# Side-chain changes in a minibinder against a SpoIIAA-like protein

The target is a SpoIIAA-like protein from Salinarimonadaceae.

Target sequence: MLEINETYASDIVRLRLSGIVTSYEVEQAIPQLDRLFSERKPLRLLVELLGLESIEPMAAWEELSFLARHRDETARVALIVDTPGERIVARVTEFFTGGEHREFHHGEEAEARAWLRATQERISS

Starting binder: QSRKELLRQLFSVFAEMVAIIQEAIEEVRERGDGDDDDEEVEEIEEKYIEKLRELAERMFELWEELQ

A model of the two together, with the target as the first chain:
Amino acid sequence: MLEINETYASDIVRLRLSGIVTSYEVEQAIPQLDRLFSERKPLRLLVELLGLESIEPMAAWEELSFLARHRDETARVALIVDTPGERIVARVTEFFTGGEHREFHHGEEAEARAWLRATQERISS
Amino acid sequence: QSRKELLRQLFSVFAEMVAIIQEAIEEVRERGDGDDDDEEVEEIEEKYIEKLRELAERMFELWEELQ
């Protein structure tokens, strides 16, 4: 299952992957995600893996290709993972996204959201 | 060298990556049996992660050639 949520806090977009992720779900999600990246770059992502069992090959292709297209449009990615297998998927996600990455455990969502918000200083020079 | 051949190579590398991800998920799940096994599980994870990193780099190289 793939779920997408927007929140008002600091332009955080939540992606939740659980069970079996299908290409149909990813194809339905991509237009919304393209719009969010276009409107809110650089984006802050909260990626939650919860009981992920498998990803259909075409779903993985579309998801990774999508992330690669927007690689320069992410500022931070917080990954919430509990199992060792989910950590492997998280590291692959990190290879395909730009910006800063940090892993958190289930139950640390508040910390993850605080980290996603806290450092937007780059002002500038 | 042709665009069609580059796409075939890209799909081939991707298919290998997906197979390794599925294999890694299953092997790590089978070994995650006790709390004291965390170091062993981490070693297995790092082995798979290193291979996946190499494949991801190869995918990015092929994507750049397609530009």

All structures here are computer models, and the effects on binding are predicted from those modelled interfaces rather than measured.

## The edges of the interface

The first variant makes I44L in the binder's second helix, where Ile44 has no lasting contact with the target. Predicted affinity is essentially unchanged. Leu44 stays clear of the target too, so the swap probably has little to act on. The starting design remains the template, meaning the best design so far and the base for each new variant.

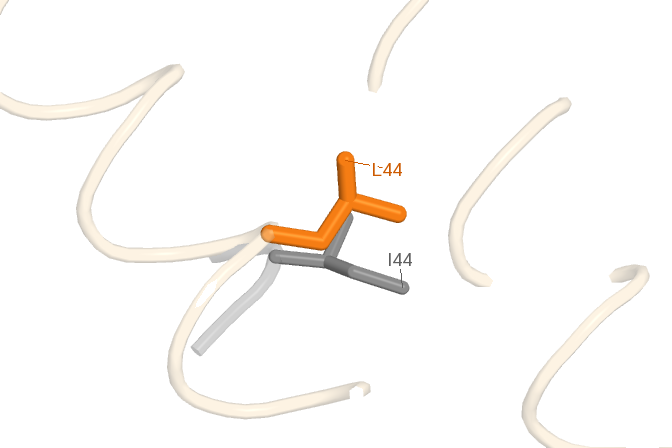
I44L, with no target residue near enough to draw; close-ups show the old side chain in gray, the new in orange and target residues in blue. Dashes in these pictures mark polar contacts in a single prediction; only those that persist from model to model count as bonds in the text.

Further along that helix, M59V shortens a methionine that rests against the target's Phe96. The predicted effect is neutral, and the template stays. Valine still reaches Phe96, which suggests that a smaller hydrophobic group is enough here. Elsewhere, the binder's Phe14 trades the target's Pro57 for Phe96, and its Tyr48 meets Ile88.

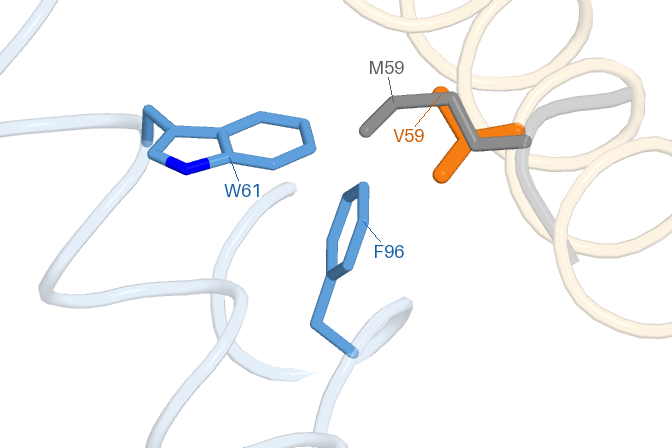
M59V beside the target's Trp61 and Phe96.

In the first helix, R29N replaces an arginine that only grazes the target's Leu52 and Glu53. This is predicted to boost binding, and the variant becomes the template. Asn29 forms a hydrogen bond to the backbone of the target's Gly85. Glycine leaves its backbone accessible, and a short amide plausibly makes better use of that than a long, flexible arginine.

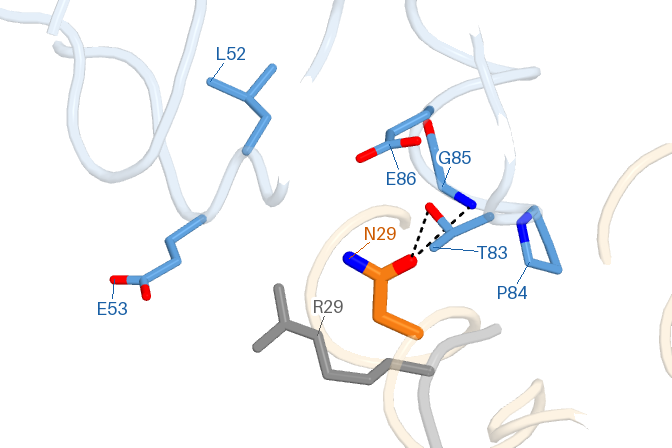
R29N with the target's Leu52, Glu53 and residues Thr83 to Glu86.

## Facing the target's Arg87, Ile88 and Arg91

The binder's Glu45 forms a salt bridge with the target's Arg87 and lies against Pro84 and Ile88. With E45Y, the modelled interaction is about as strong as before, so the mutation is not kept. Tyrosine contacts Arg87, Ile88 and Arg91 and hydrogen-bonds to the Arg87 backbone, while the binder's Glu42 takes over the salt bridge. These gains seem to offset the loss of the glutamate.

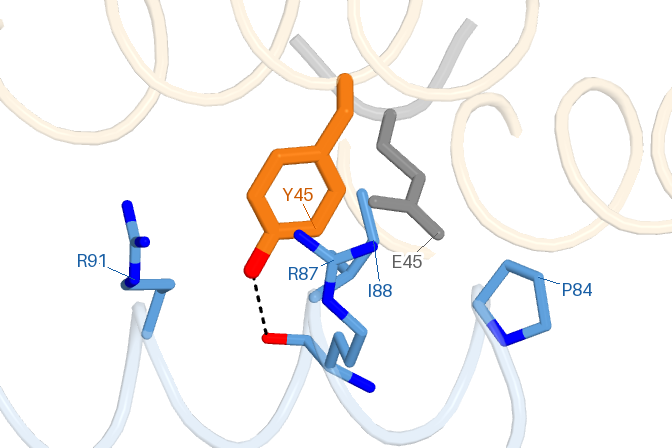
E45Y among the target's Pro84, Arg87, Ile88 and Arg91.

One turn along, I49V trims an isoleucine that touches the target's Ile88 and Arg91. Predicted affinity holds level, and the template is unchanged. Val49 keeps Arg91 and exchanges Ile88 for Phe95, and the binder's Glu46 pairs with Arg91. Valine is still branched and nonpolar, which is probably why it can stand in.

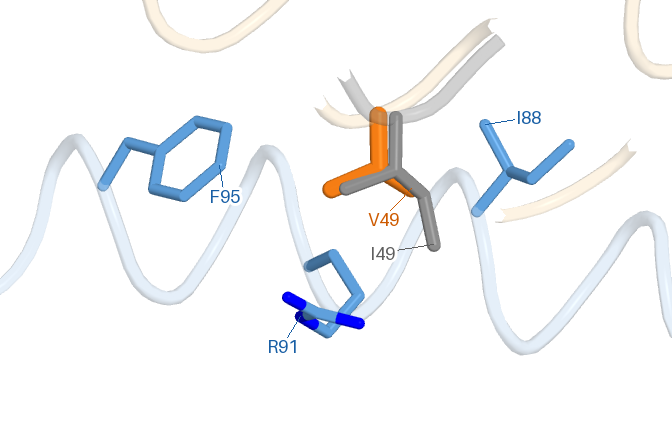
I49V near the target's Ile88, Arg91 and Phe95.

I49Q puts a polar amide in place of the same isoleucine, against Ile88 and Arg91. The predicted effect is strongly negative. The model no longer places the binder reliably, so there are no new contacts to interpret. Since valine is tolerated, the likely problem is polarity: an amide tucked against nonpolar surface gives up water without necessarily finding a hydrogen-bond partner.

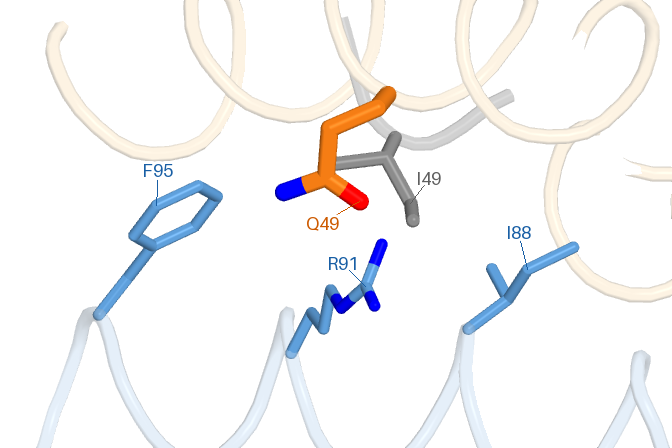
I49Q with the target's Ile88, Arg91 and Phe95.

## Across both binder helices

The next variant pairs N29M with W63D. In the template, Asn29 bonds to the target's Gly85 backbone, and Trp63, near the binder's C-terminus, sits against Ser65. Predicted affinity decreases sharply. Neither new residue keeps a stable hold on the target. Methionine cannot repeat the amide's hydrogen bond, and aspartate replaces a broad ring with a small charged group. Either could be costly, and this variant cannot separate them.

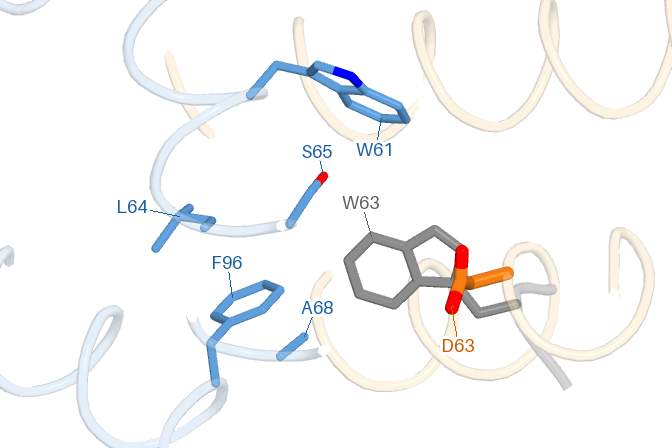
W63D with the target's Trp61, Leu64, Ser65, Ala68 and Phe96.

E45F returns to the glutamate that pairs with the target's Arg87 and touches Pro84 and Ile88. The modelled interaction gets much weaker. Phe45 lies against Ile88 and Arg91 in a shifted pose, where the binder's Ile49 loses both of those residues and its Leu52 loses Val92. New contacts, including a salt bridge from the binder's Asp38 to Arg87, evidently do not compensate. Tyrosine is tolerated and differs only by a hydroxyl, so position 45 may need a polar group that can engage Arg87.

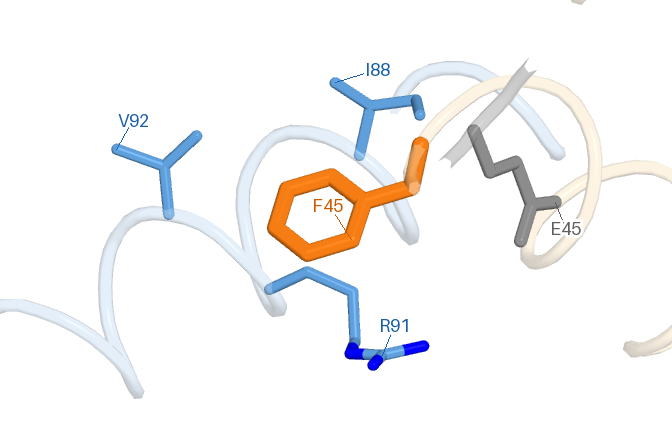
E45F with the target's Ile88, Arg91 and Val92, the earlier binder overlaid on the new pose.

F14L and Q22K arrive together in the first helix. Phe14 covers the target's Pro57, Ala60 and Trp61, while Gln22 touches Ser54. The pair is predicted to diminish binding greatly. Leu14 keeps Ala60 and Trp61 but misses Pro57, and Lys22 finds no lasting partner. The binder's Ile21 also loses Val92, though its Phe11 gains Met58. Leucine may be too small to cover this patch, but the change at position 22 could contribute too.

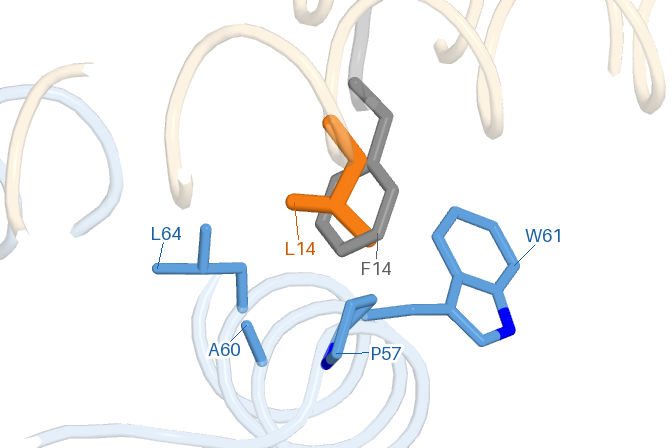
F14L against the target's Pro57, Ala60, Trp61 and Leu64.

## Around the target's Phe95 and Phe96

A56G removes the methyl group with which the binder's Ala56 touches the target's Phe95 and Phe96. Predicted affinity falls steeply, and no dependable bound arrangement emerges. Glycine would leave a gap beside the rings and also tends to destabilize a helix, so both effects may be at work.

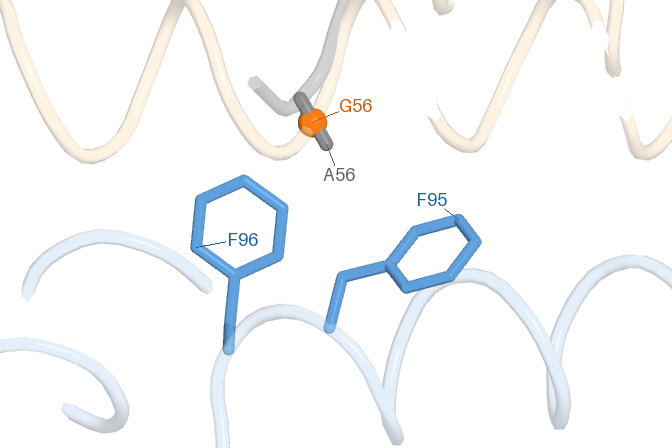
A56G next to the target's Phe95 and Phe96.

The binder's Arg53 lies along the target's Phe95, and R53V swaps it for a short, branched residue. The predicted effect is large and negative, with the binder's placement left uncertain. Arginine's long chain and flat, charged tip both suit an aromatic ring. Valine probably lacks the reach, and it is also less favorable in a helix.

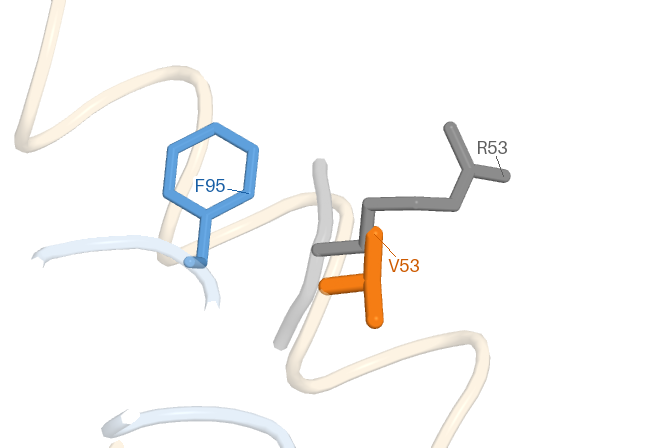
R53V beside the target's Phe95.

A56F puts an aromatic ring where alanine meets the target's Phe95 and Phe96. This is predicted to diminish binding severely, and again the model cannot settle on a docking position. Crowding is the likely cause. Together with the glycine result, it suggests a tight space that a methyl group fills well.

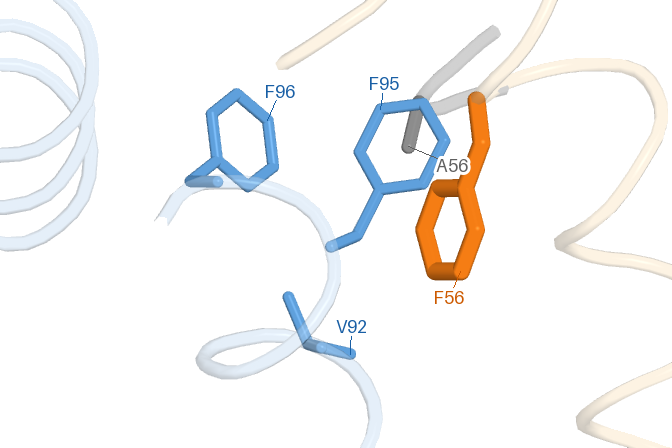
A56F with the target's Val92, Phe95 and Phe96.

## Along the binder's first helix

I25F enlarges a binder residue that touches the target's Glu53 and Val89. Predicted affinity barely moves, so Ile25 stays. The ring keeps Val89 and meets Gly85 in place of Glu53, while the binder's Ile49 gains Phe95. This site appears to have room for more bulk without rewarding it.

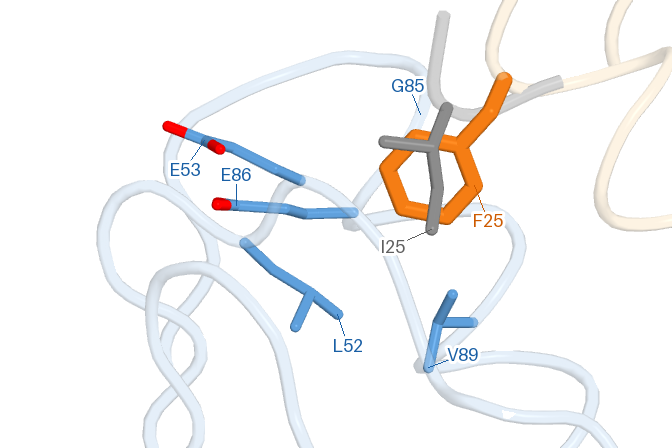
I25F among the target's Leu52, Glu53, Gly85, Glu86 and Val89.

F14L now comes with R53N, changing both the ring over the target's Pro57, Ala60 and Trp61 and the arginine on Phe95. The modelled interaction gets far weaker, and the predicted complex is too uncertain for its contacts to be read. Asparagine, like valine, may be too short at position 53. Both variants containing Leu14 fare poorly, but each has a second mutation, so leucine's own cost is unknown.

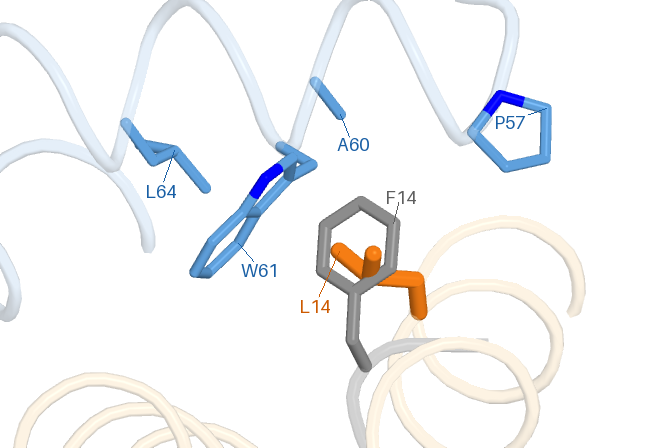
F14L shown with the target's Pro57, Ala60, Trp61 and Leu64.

## The target's Ala68, Arg71 and Val92

The binder's Phe60 sits against the target's Ala68, Arg71 and Phe96, and F60K makes it a lysine. Predicted affinity decreases by a wide margin. Lys60 keeps Phe96 and hydrogen-bonds to the Phe95 backbone, but loses Ala68 and Arg71; the binder's Phe14 gains Leu64. A positive charge is probably unwelcome in a largely nonpolar site bordered by an arginine, even with a hydrogen bond to offer.

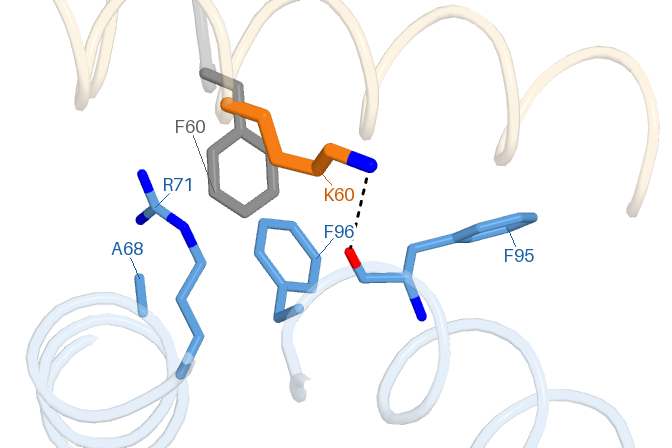
F60K with the target's Ala68, Arg71, Phe95 and Phe96.

F60L puts leucine in place of that same ring against Ala68, Arg71 and Phe96. The modelled interaction gets stronger, and this becomes the template, with Asn29 retained. Leu60 keeps the same partners. The binder's Trp63 gains the target's Trp61 and Leu64, and Ile49 gains Phe95, while Glu45 lets go of Pro84. A smaller side chain that remains hydrophobic may let this end of the helix settle more closely.

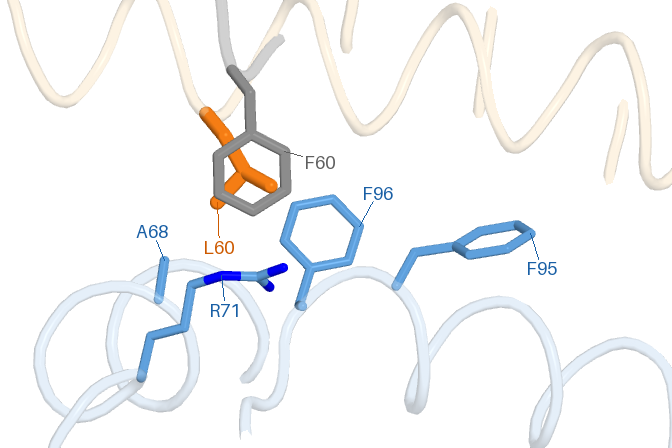
F60L with the target's Ala68, Arg71, Phe95 and Phe96.

I21T and Q22R change neighboring residues in the binder's first helix. Ile21 rests on the target's Val92, and in this template Gln22 has no persistent target contact. The predicted effect is positive, and both mutations are kept. Thr21 only brushes Ile88 and Val92, and Arg22 has no stable partner. The binder's Val28 gains Ile88 and Met59 gains Trp61, while Leu60 loses Ala68. The contacts do not clearly explain the improvement, and neither mutation can be credited alone.

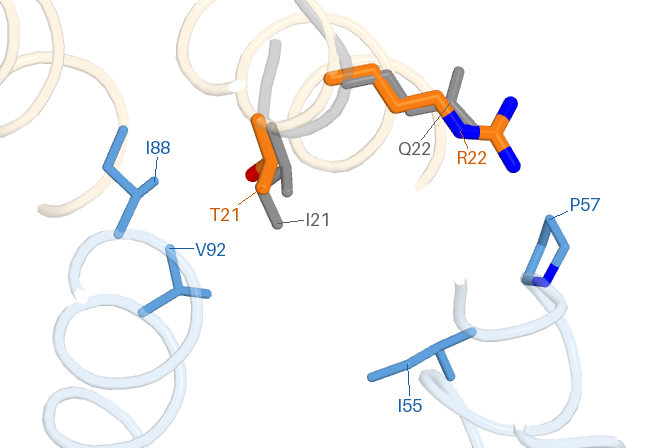
I21T and Q22R near the target's Ile55, Pro57, Ile88 and Val92.

## The assembled interface

That variant is the best design overall. It carries I21T, Q22R, R29N and F60L, its interface is modelled with confidence, and its predicted affinity is far above that of the starting binder.

Final binder: QSRKELLRQLFSVFAEMVAITREAIEEVNERGDGDDDDEEVEEIEEKYIEKLRELAERMLELWEELQ

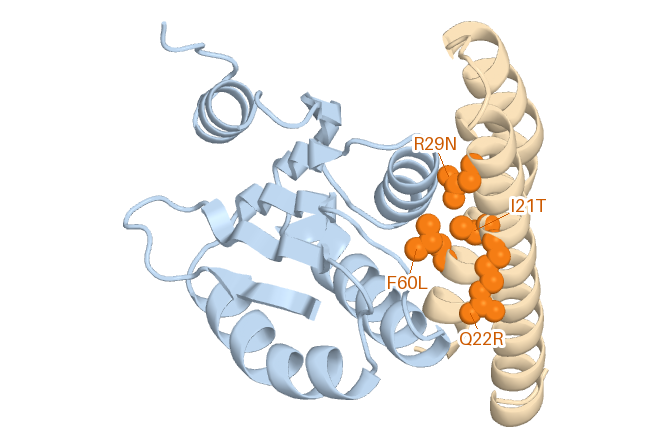
The final complex, with the target in pale blue, the binder in pale orange and side chains that differ from the start as orange spheres.

The predictions favor a mostly hydrophobic face spread over two helices. The binder's Leu10, Phe11, Phe14, Met59 and Trp63 gather around the target's Trp61, while Met17, Ala56, Met59, Leu60 and Trp63 surround Phe96. Ala24, Ile25 and Val28 cover the target's Ile88, and the binder's Leu52 meets Val92. Keeping the aromatics at binder positions 14 and 63 is the cautious choice, although they were only changed alongside other residues.

Near the target's Phe95 and Phe96, the models prefer alanine at binder position 56, a long arginine at 53, a branched nonpolar residue at 49, and leucine over phenylalanine at 60. Position 45 does best with glutamate or tyrosine, either of which can make a polar contact with the target's Arg87. Asparagine is favored at 29, though its bond to Gly85 is not among the final model's steady contacts, and Thr21 and Arg22 are supported only as a pair. Positions 25, 44 and 59 tolerate the hydrophobic swaps tried.

The predictions argue against glycine or a bulky ring at 56, a short side chain at 53, glutamine at 49, lysine at 60 and phenylalanine at 45.